Designing a nanobody against a GGDEF domain-containing protein

The starting design is a 113-residue nanobody, modelled against a GGDEF domain-containing protein from Sulfolobaceae.

Target sequence: MDGIKAGLLKLKEITQDVKVFRFEDQYTLVGIAKVGCRDKSKIVDAVLDEVYKHGDEFNLTILLLTRDSFEKIKDSLGEDITERVLAGSEEVL

Starting nanobody: QVQLQESGGGLVQPGGSLRLSCAASGTISGINPDGWYRQAPGKERELVASIYGTVLKYYAESVEGRFTISRDNVKNTLYLQMNSLKPEDTAMYYCRDRDTDSWGQGTQVTVSS

Numbering runs sequentially along each chain, not by an antibody scheme. Structures and outcomes are computed rather than measured, with binding predicted from a model's assessment of the interface.

The nanobody lies across a target helix and the neighbouring strand. In CDR2, its K57 and Y59 pair backbone to backbone with that strand at L60 and I62, while its Y52, L56 and Y58 meet largely hydrophobic surface. CDR3 residue R98 forms salt bridges with the helix's D45 and D49. From the framework, Y37, E44 and E61 make polar contacts with target S41, R38 and S69, respectively.

Every substitution is in the nanobody. Each variant is compared with the parent sequence, meaning the best design so far.

1. Q: What does L56S do in CDR2? A: It ranks worse than the parent sequence. Leucine packs against target V51 and F58, whereas the serine variant has no reliable pose. A small polar side chain probably leaves this hydrophobic patch poorly covered.

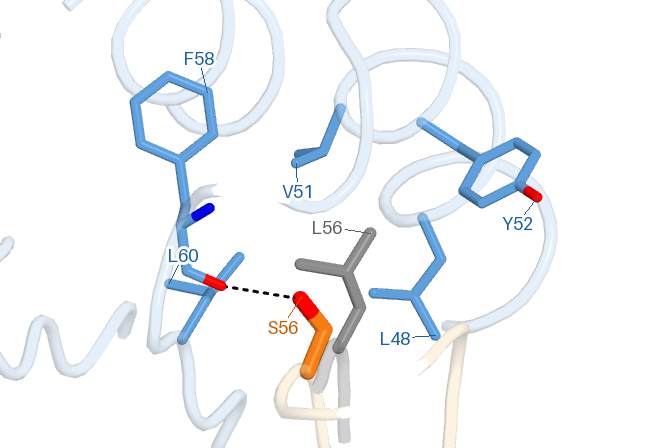
L56S near target V51 and F58, with the old side chain gray, the new one orange and target residues blue. Only one of the repeated predictions is pictured each time, with dashes for its possible hydrogen bonds; the text follows the consensus of the predictions, so the two can differ.

2. Q: How does Y58N fare, also in CDR2? A: It is predicted to impair binding. The tyrosine rests on target V44, I62 and L64, spanning helix and strand. With asparagine the model cannot place the nanobody confidently, suggesting that these aliphatic residues need a larger, less polar partner.

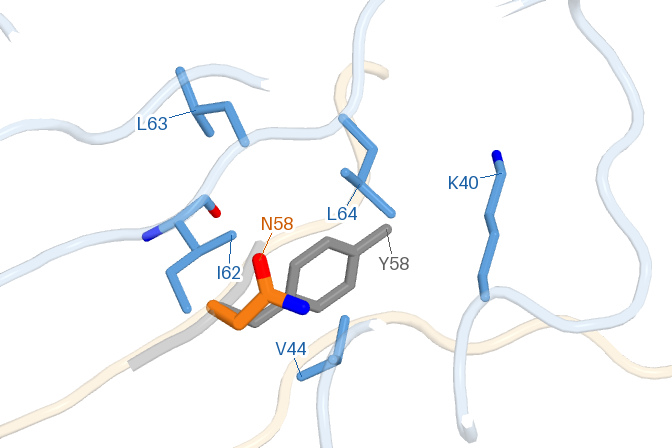
Y58N laid onto the parent's pose, near target V44, I62 and L64.

3. Q: What happens with R98M in CDR3? A: Predicted affinity falls, and the pose becomes uncertain. Methionine is long and flexible but neutral, so it cannot replace arginine's salt bridges to target D45 and D49.

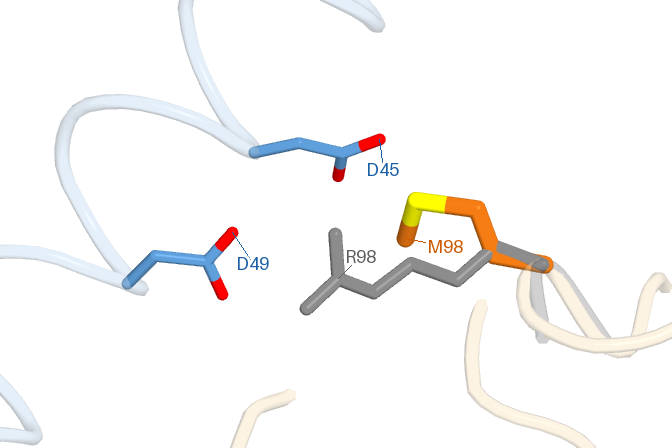
R98M laid onto the parent's pose, beside target D45 and D49.

4. Q: And R98H? A: This variant scores below the parent sequence, with no dependable pose. Histidine is shorter than arginine and mostly uncharged at neutral pH, probably a poor match for the two target aspartates.

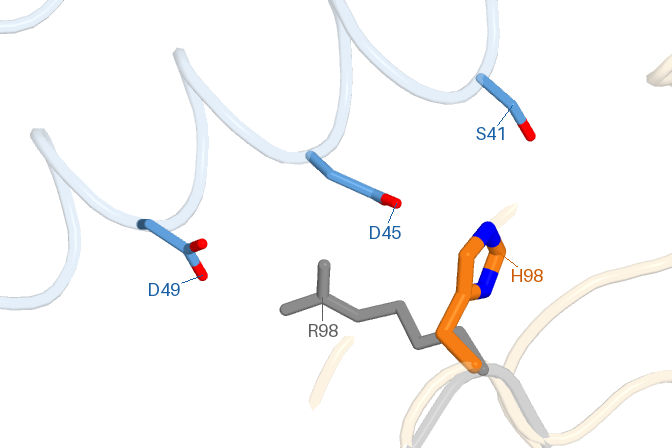
R98H laid onto the parent's pose, near target S41, D45 and D49.

5. Q: What comes of pairing L56M with Y59W in CDR2? A: The variant is less likely to bind, by the model. In the parent, L56 contacts target V51 and F58, while Y59 lies against T61 and pairs with the I62 backbone. No trustworthy pose emerges, and neither substitution can be blamed individually.

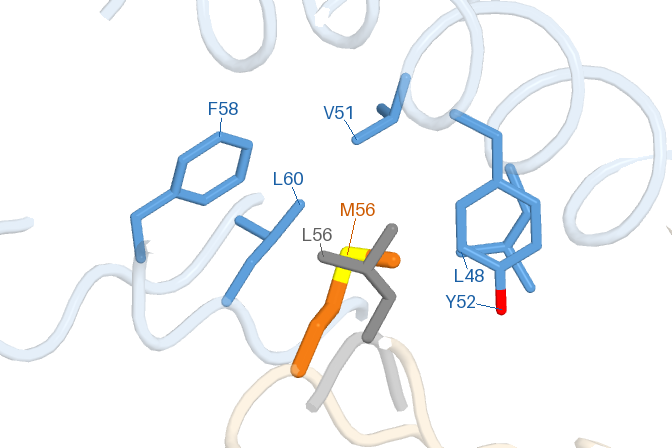
L56M, one of the two substitutions, near target V51 and F58.

6. Q: How do V55T and K57R fare together in CDR2? A: They score far above the parent sequence, and both are carried forward. Valine rests against target D56. Threonine, similar in shape but bearing a hydroxyl, hydrogen-bonds to the backbone of D56 and F58, packs against N59 and pairs its own backbone with L60. Arginine keeps lysine's backbone bonds to target L60 and I62, and nanobody Y52 gains a hydrogen bond to D45. Tighter strand pairing is a plausible explanation, though neither substitution is tested alone.

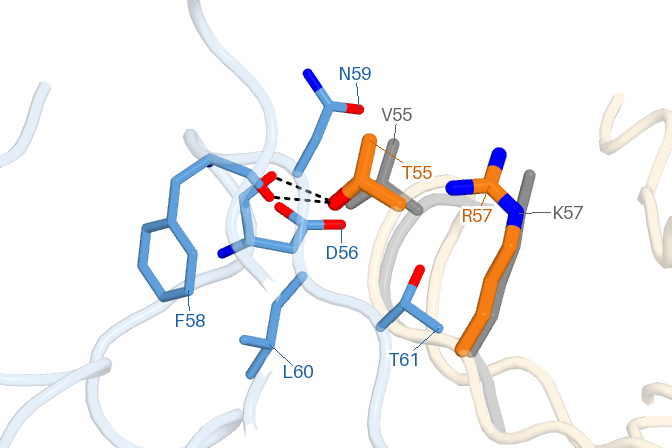
V55T and K57R beside target D56, F58, N59, L60 and T61.

7. Q: What does G53W do in CDR2? A: Predicted affinity falls sharply. Glycine only grazes target Y52 and D56, while tryptophan packs against both and hydrogen-bonds to that tyrosine. The added contacts do not explain the result; the loop may depend on glycine's small size or backbone freedom.

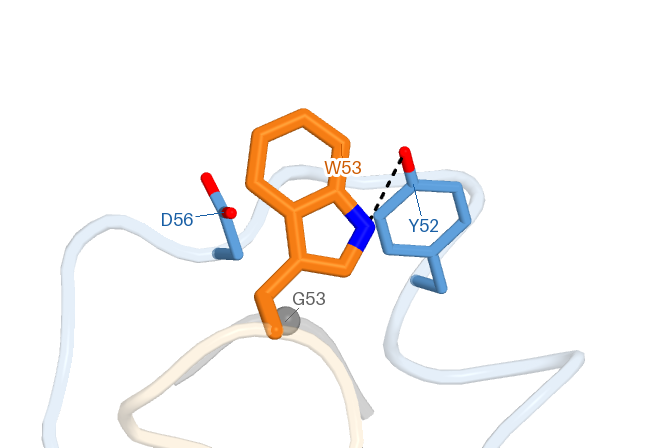
G53W beside target Y52 and D56.

8. Q: How does T55S compare? A: It ranks worse. Serine keeps threonine's contacts with target D56, F58, N59 and L60, and nanobody T54 even gains a backbone hydrogen bond to D56. The contacts give no clear reason, but threonine's branched shape may help hold a strand-like backbone.

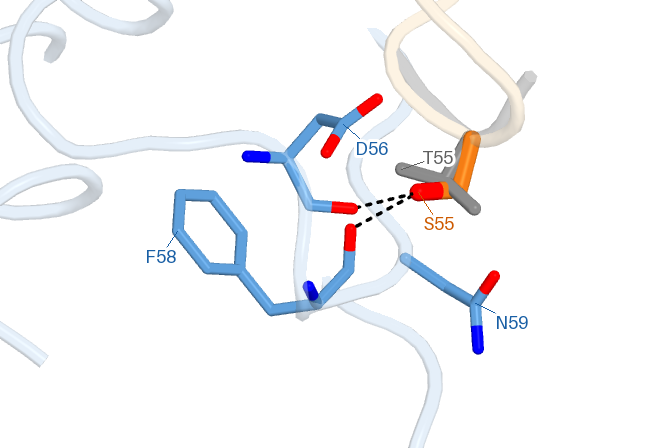
T55S near target D56, F58 and N59.

9. Q: What about G53M? A: It scores far below the parent sequence. Methionine packs against target Y52, and nanobody L56 trades contact with D56 for L60. Nanobody Y52 loses its hydrogen bond to D45 and its packing against D49. As with tryptophan, a bulky residue seems to suit this loop position poorly.

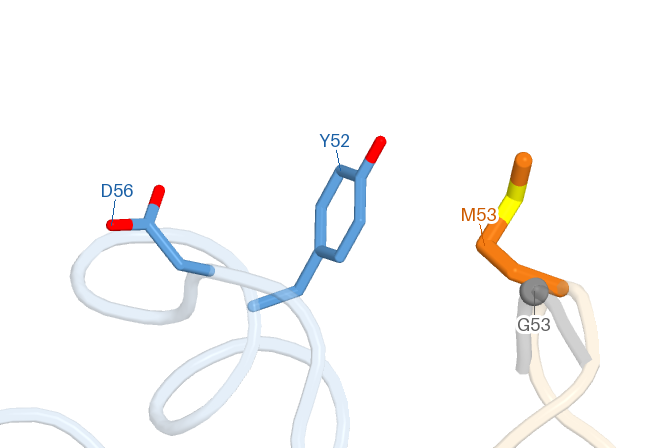
G53M near target Y52 and D56.

10. Q: What follows from R57A? A: The model rates this variant less likely to bind. The backbone bond to target I62 survives, but the one to L60 goes, and the pose shifts. Nanobody D34 and Y37 gain hydrogen bonds, while its L47 loses contact with target S41 and its Y52 with D45 and L48. Although position 57 bonds through its backbone, the side chain apparently helps keep it aligned.

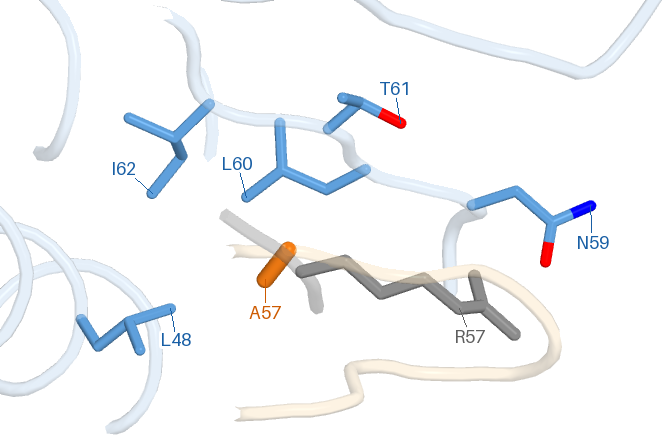
R57A near target N59, L60, T61 and I62.

11. Q: How does S50Y fare in CDR2? A: It is predicted to impair binding greatly. Serine sits just within reach of target V44 and L48; tyrosine packs against both and hydrogen-bonds to D45. Meanwhile nanobody Y52 loses its own bond to D45, and L56 gains contact with target L60. The large ring may crowd its neighbours against the helix.

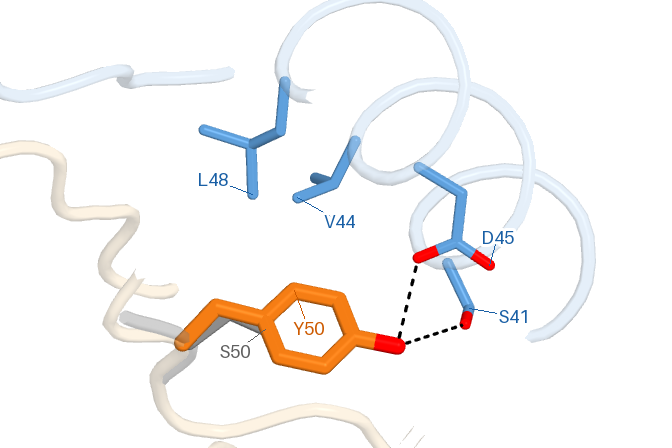
S50Y near target V44, D45 and L48.

12. Q: What does R98K do? A: Predicted affinity rises, and K98 joins the parent sequence. Lysine still packs against target D45 and forms a salt bridge with D49, but gives up arginine's bridge to D45. The positive charge is preserved, though the contacts do not show why lysine is preferred.

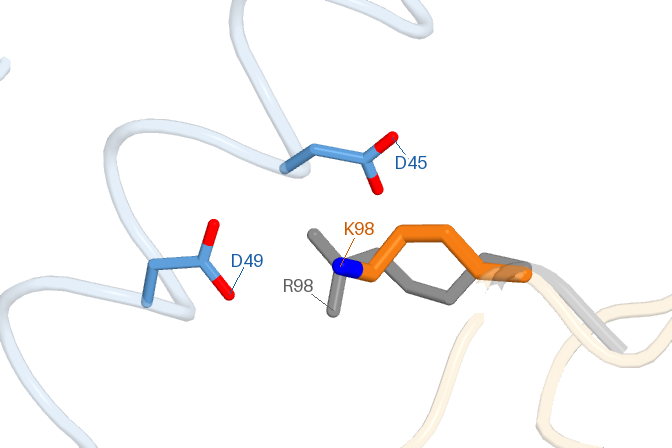
R98K beside target D45 and D49.

13. Q: And K98N? A: It ranks far worse. Asparagine hardly reaches target D45, and the salt bridge to D49 disappears. Together with methionine and histidine, this suggests that the position needs both length and positive charge.

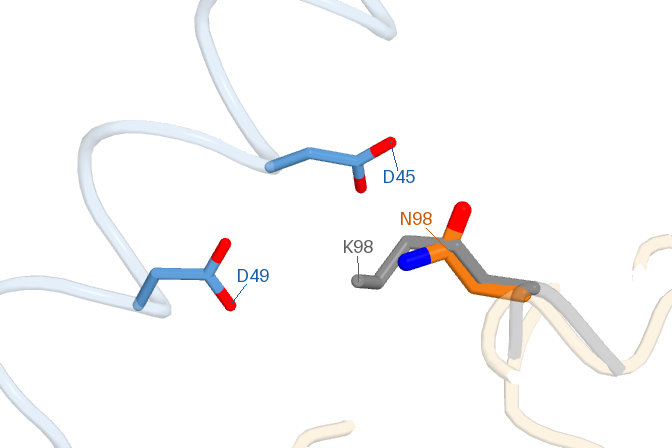
K98N near target D45 and D49.

14. Q: What happens with N32G in CDR1? A: It is predicted to improve binding and is carried forward. Neither asparagine nor glycine makes steady contact with the target. However, nanobody I31 now packs against target Y52, and nanobody D34 comes near the like-charged D45. Glycine may let the loop settle so that the new packing outweighs any repulsion.

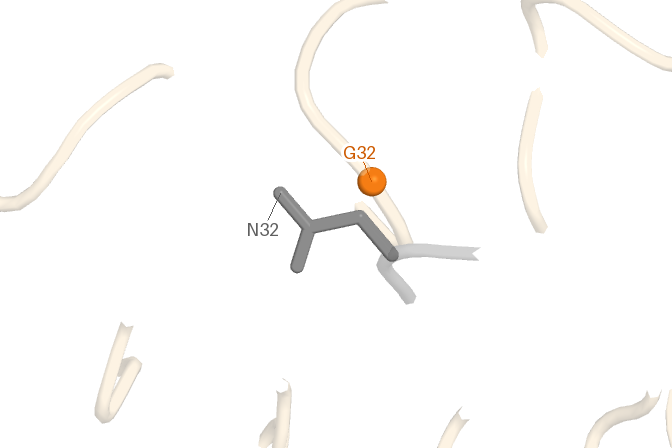
N32G, with no target residue close enough to be drawn.

15. Q: How does T55D compare? A: It scores below the parent sequence. Aspartate retains the contact with target N59 and the backbone pairing with L60, but loses the hydrogen bonds to the D56 and F58 backbone. It lacks both threonine's hydroxyl donor and its branching next to the backbone, and either may matter.

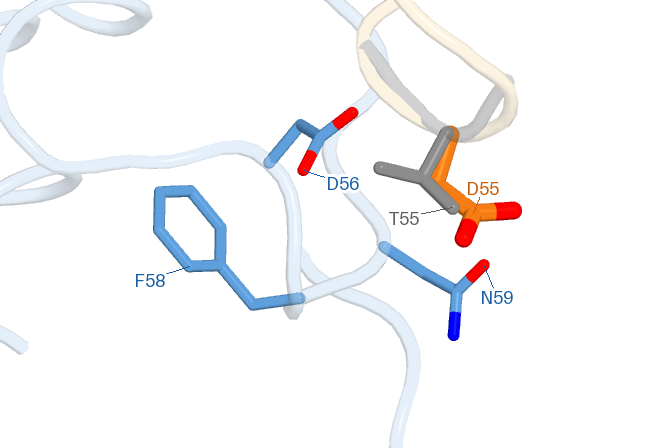
T55D near target D56, F58 and N59.

16. Q: What does Y58V do? A: By the model, binding becomes much less likely, and no confident placement is found. Valine is hydrophobic but probably too short to cover target V44, I62 and L64 as tyrosine does. Read alongside Y58N, this points to a need for size.

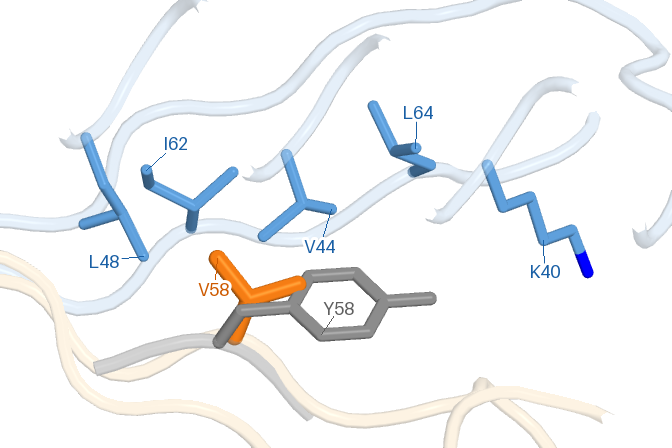
Y58V laid onto the parent's pose, near target V44, I62 and L64.

17. Q: What about K98F? A: Predicted affinity drops steeply. Phenylalanine still packs against target D45 but cannot form the salt bridge to D49. Nanobody R96 also loses a salt bridge to D45, and D34 is no longer close to that aspartate. Bulk appears to be no replacement for charge here.

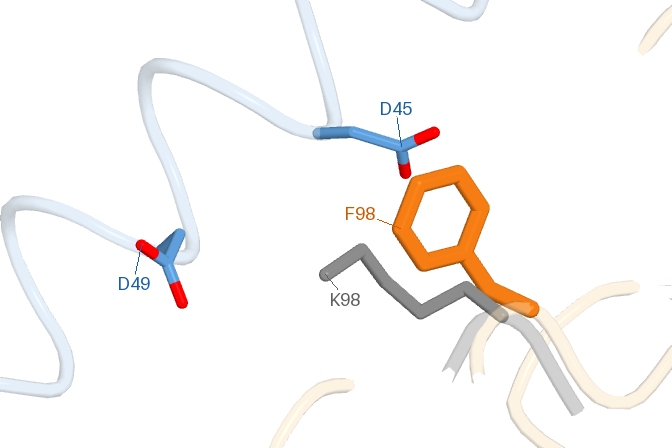
K98F beside target D45 and D49.

18. Q: How does R57Y fare? A: It ranks far worse. Arginine's backbone pairs with target L60 and I62, but the tyrosine variant yields no reliable pose to inspect. Since alanine also ranks lower, a long, flexible, basic side chain may suit this position best.

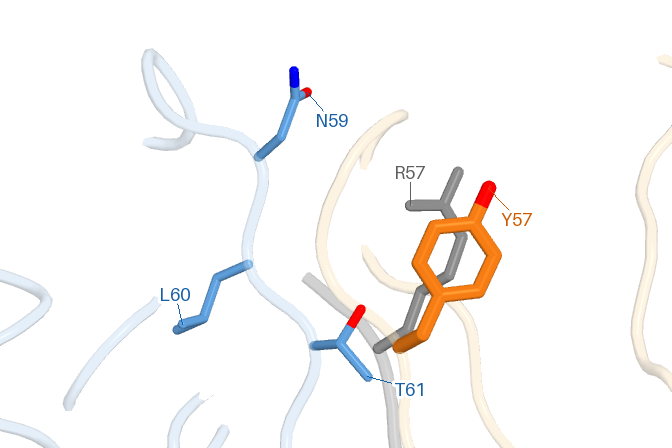
R57Y near target N59, L60 and T61.

19. Q: What comes of combining L56W in CDR2 with R96N in CDR3? A: The pair scores far below the parent sequence. There, L56 nestles among target V51, Y52, D56 and F58, and R96 forms a salt bridge with D45. The variant's pose is uncertain. Tryptophan may overfill the site, and asparagine removes a charge, but their effects cannot be separated.

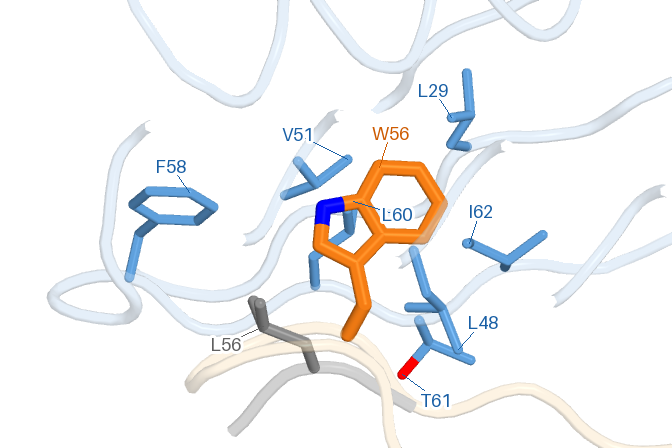
L56W laid onto the parent's pose, near target L48, V51, F58 and L60.

The best design overall is variant 14, carrying N32G, V55T, K57R and R98K. It ranks far better than the start, and its predicted interface is confident.

Final nanobody: QVQLQESGGGLVQPGGSLRLSCAASGTISGIGPDGWYRQAPGKERELVASIYGTTLRYYAESVEGRFTISRDNVKNTLYLQMNSLKPEDTAMYYCRDKDTDSWGQGTQVTVSS

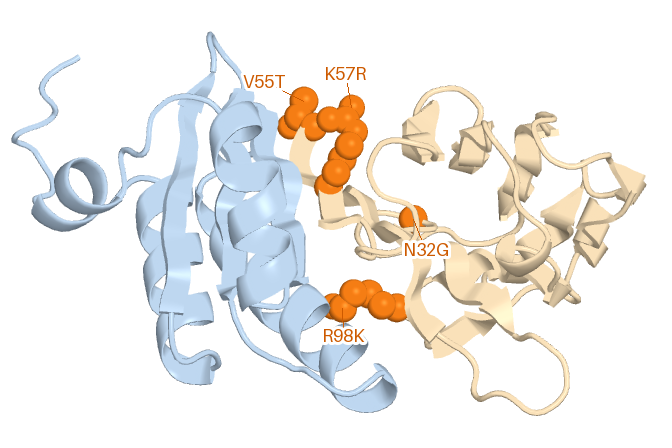
The final complex, with the target pale blue, the nanobody pale orange and side chains that differ from the start shown as orange spheres.

What does this target want from a binder? Along its strand, the predictions favor backbone pairing with L60 and I62 through nanobody positions 55, 57 and 59. Threonine does best at 55, where it also bonds to the target's D56 and F58 backbone, and arginine outranks alanine and tyrosine at 57. The hydrophobic surface between strand and helix is best served, among the residues tried, by leucine at 56, against target V51 and F58, and a large tyrosine at 58, against V44, I62 and L64.

At the acidic D45 and D49 of the helix, the predictions favor long, positive side chains: lysine ahead of arginine at 98, with R96 bridging to D45. Glycine is preferred to asparagine at 32, perhaps because it lets I31 reach target Y52. Nanobody Y52 and the framework contacts also line the final interface, but go untested. The predictions argue against uncharged residues at 98, smaller ones at 56 or 58, and bulky ones at 50 or 53, even when that bulk adds contacts.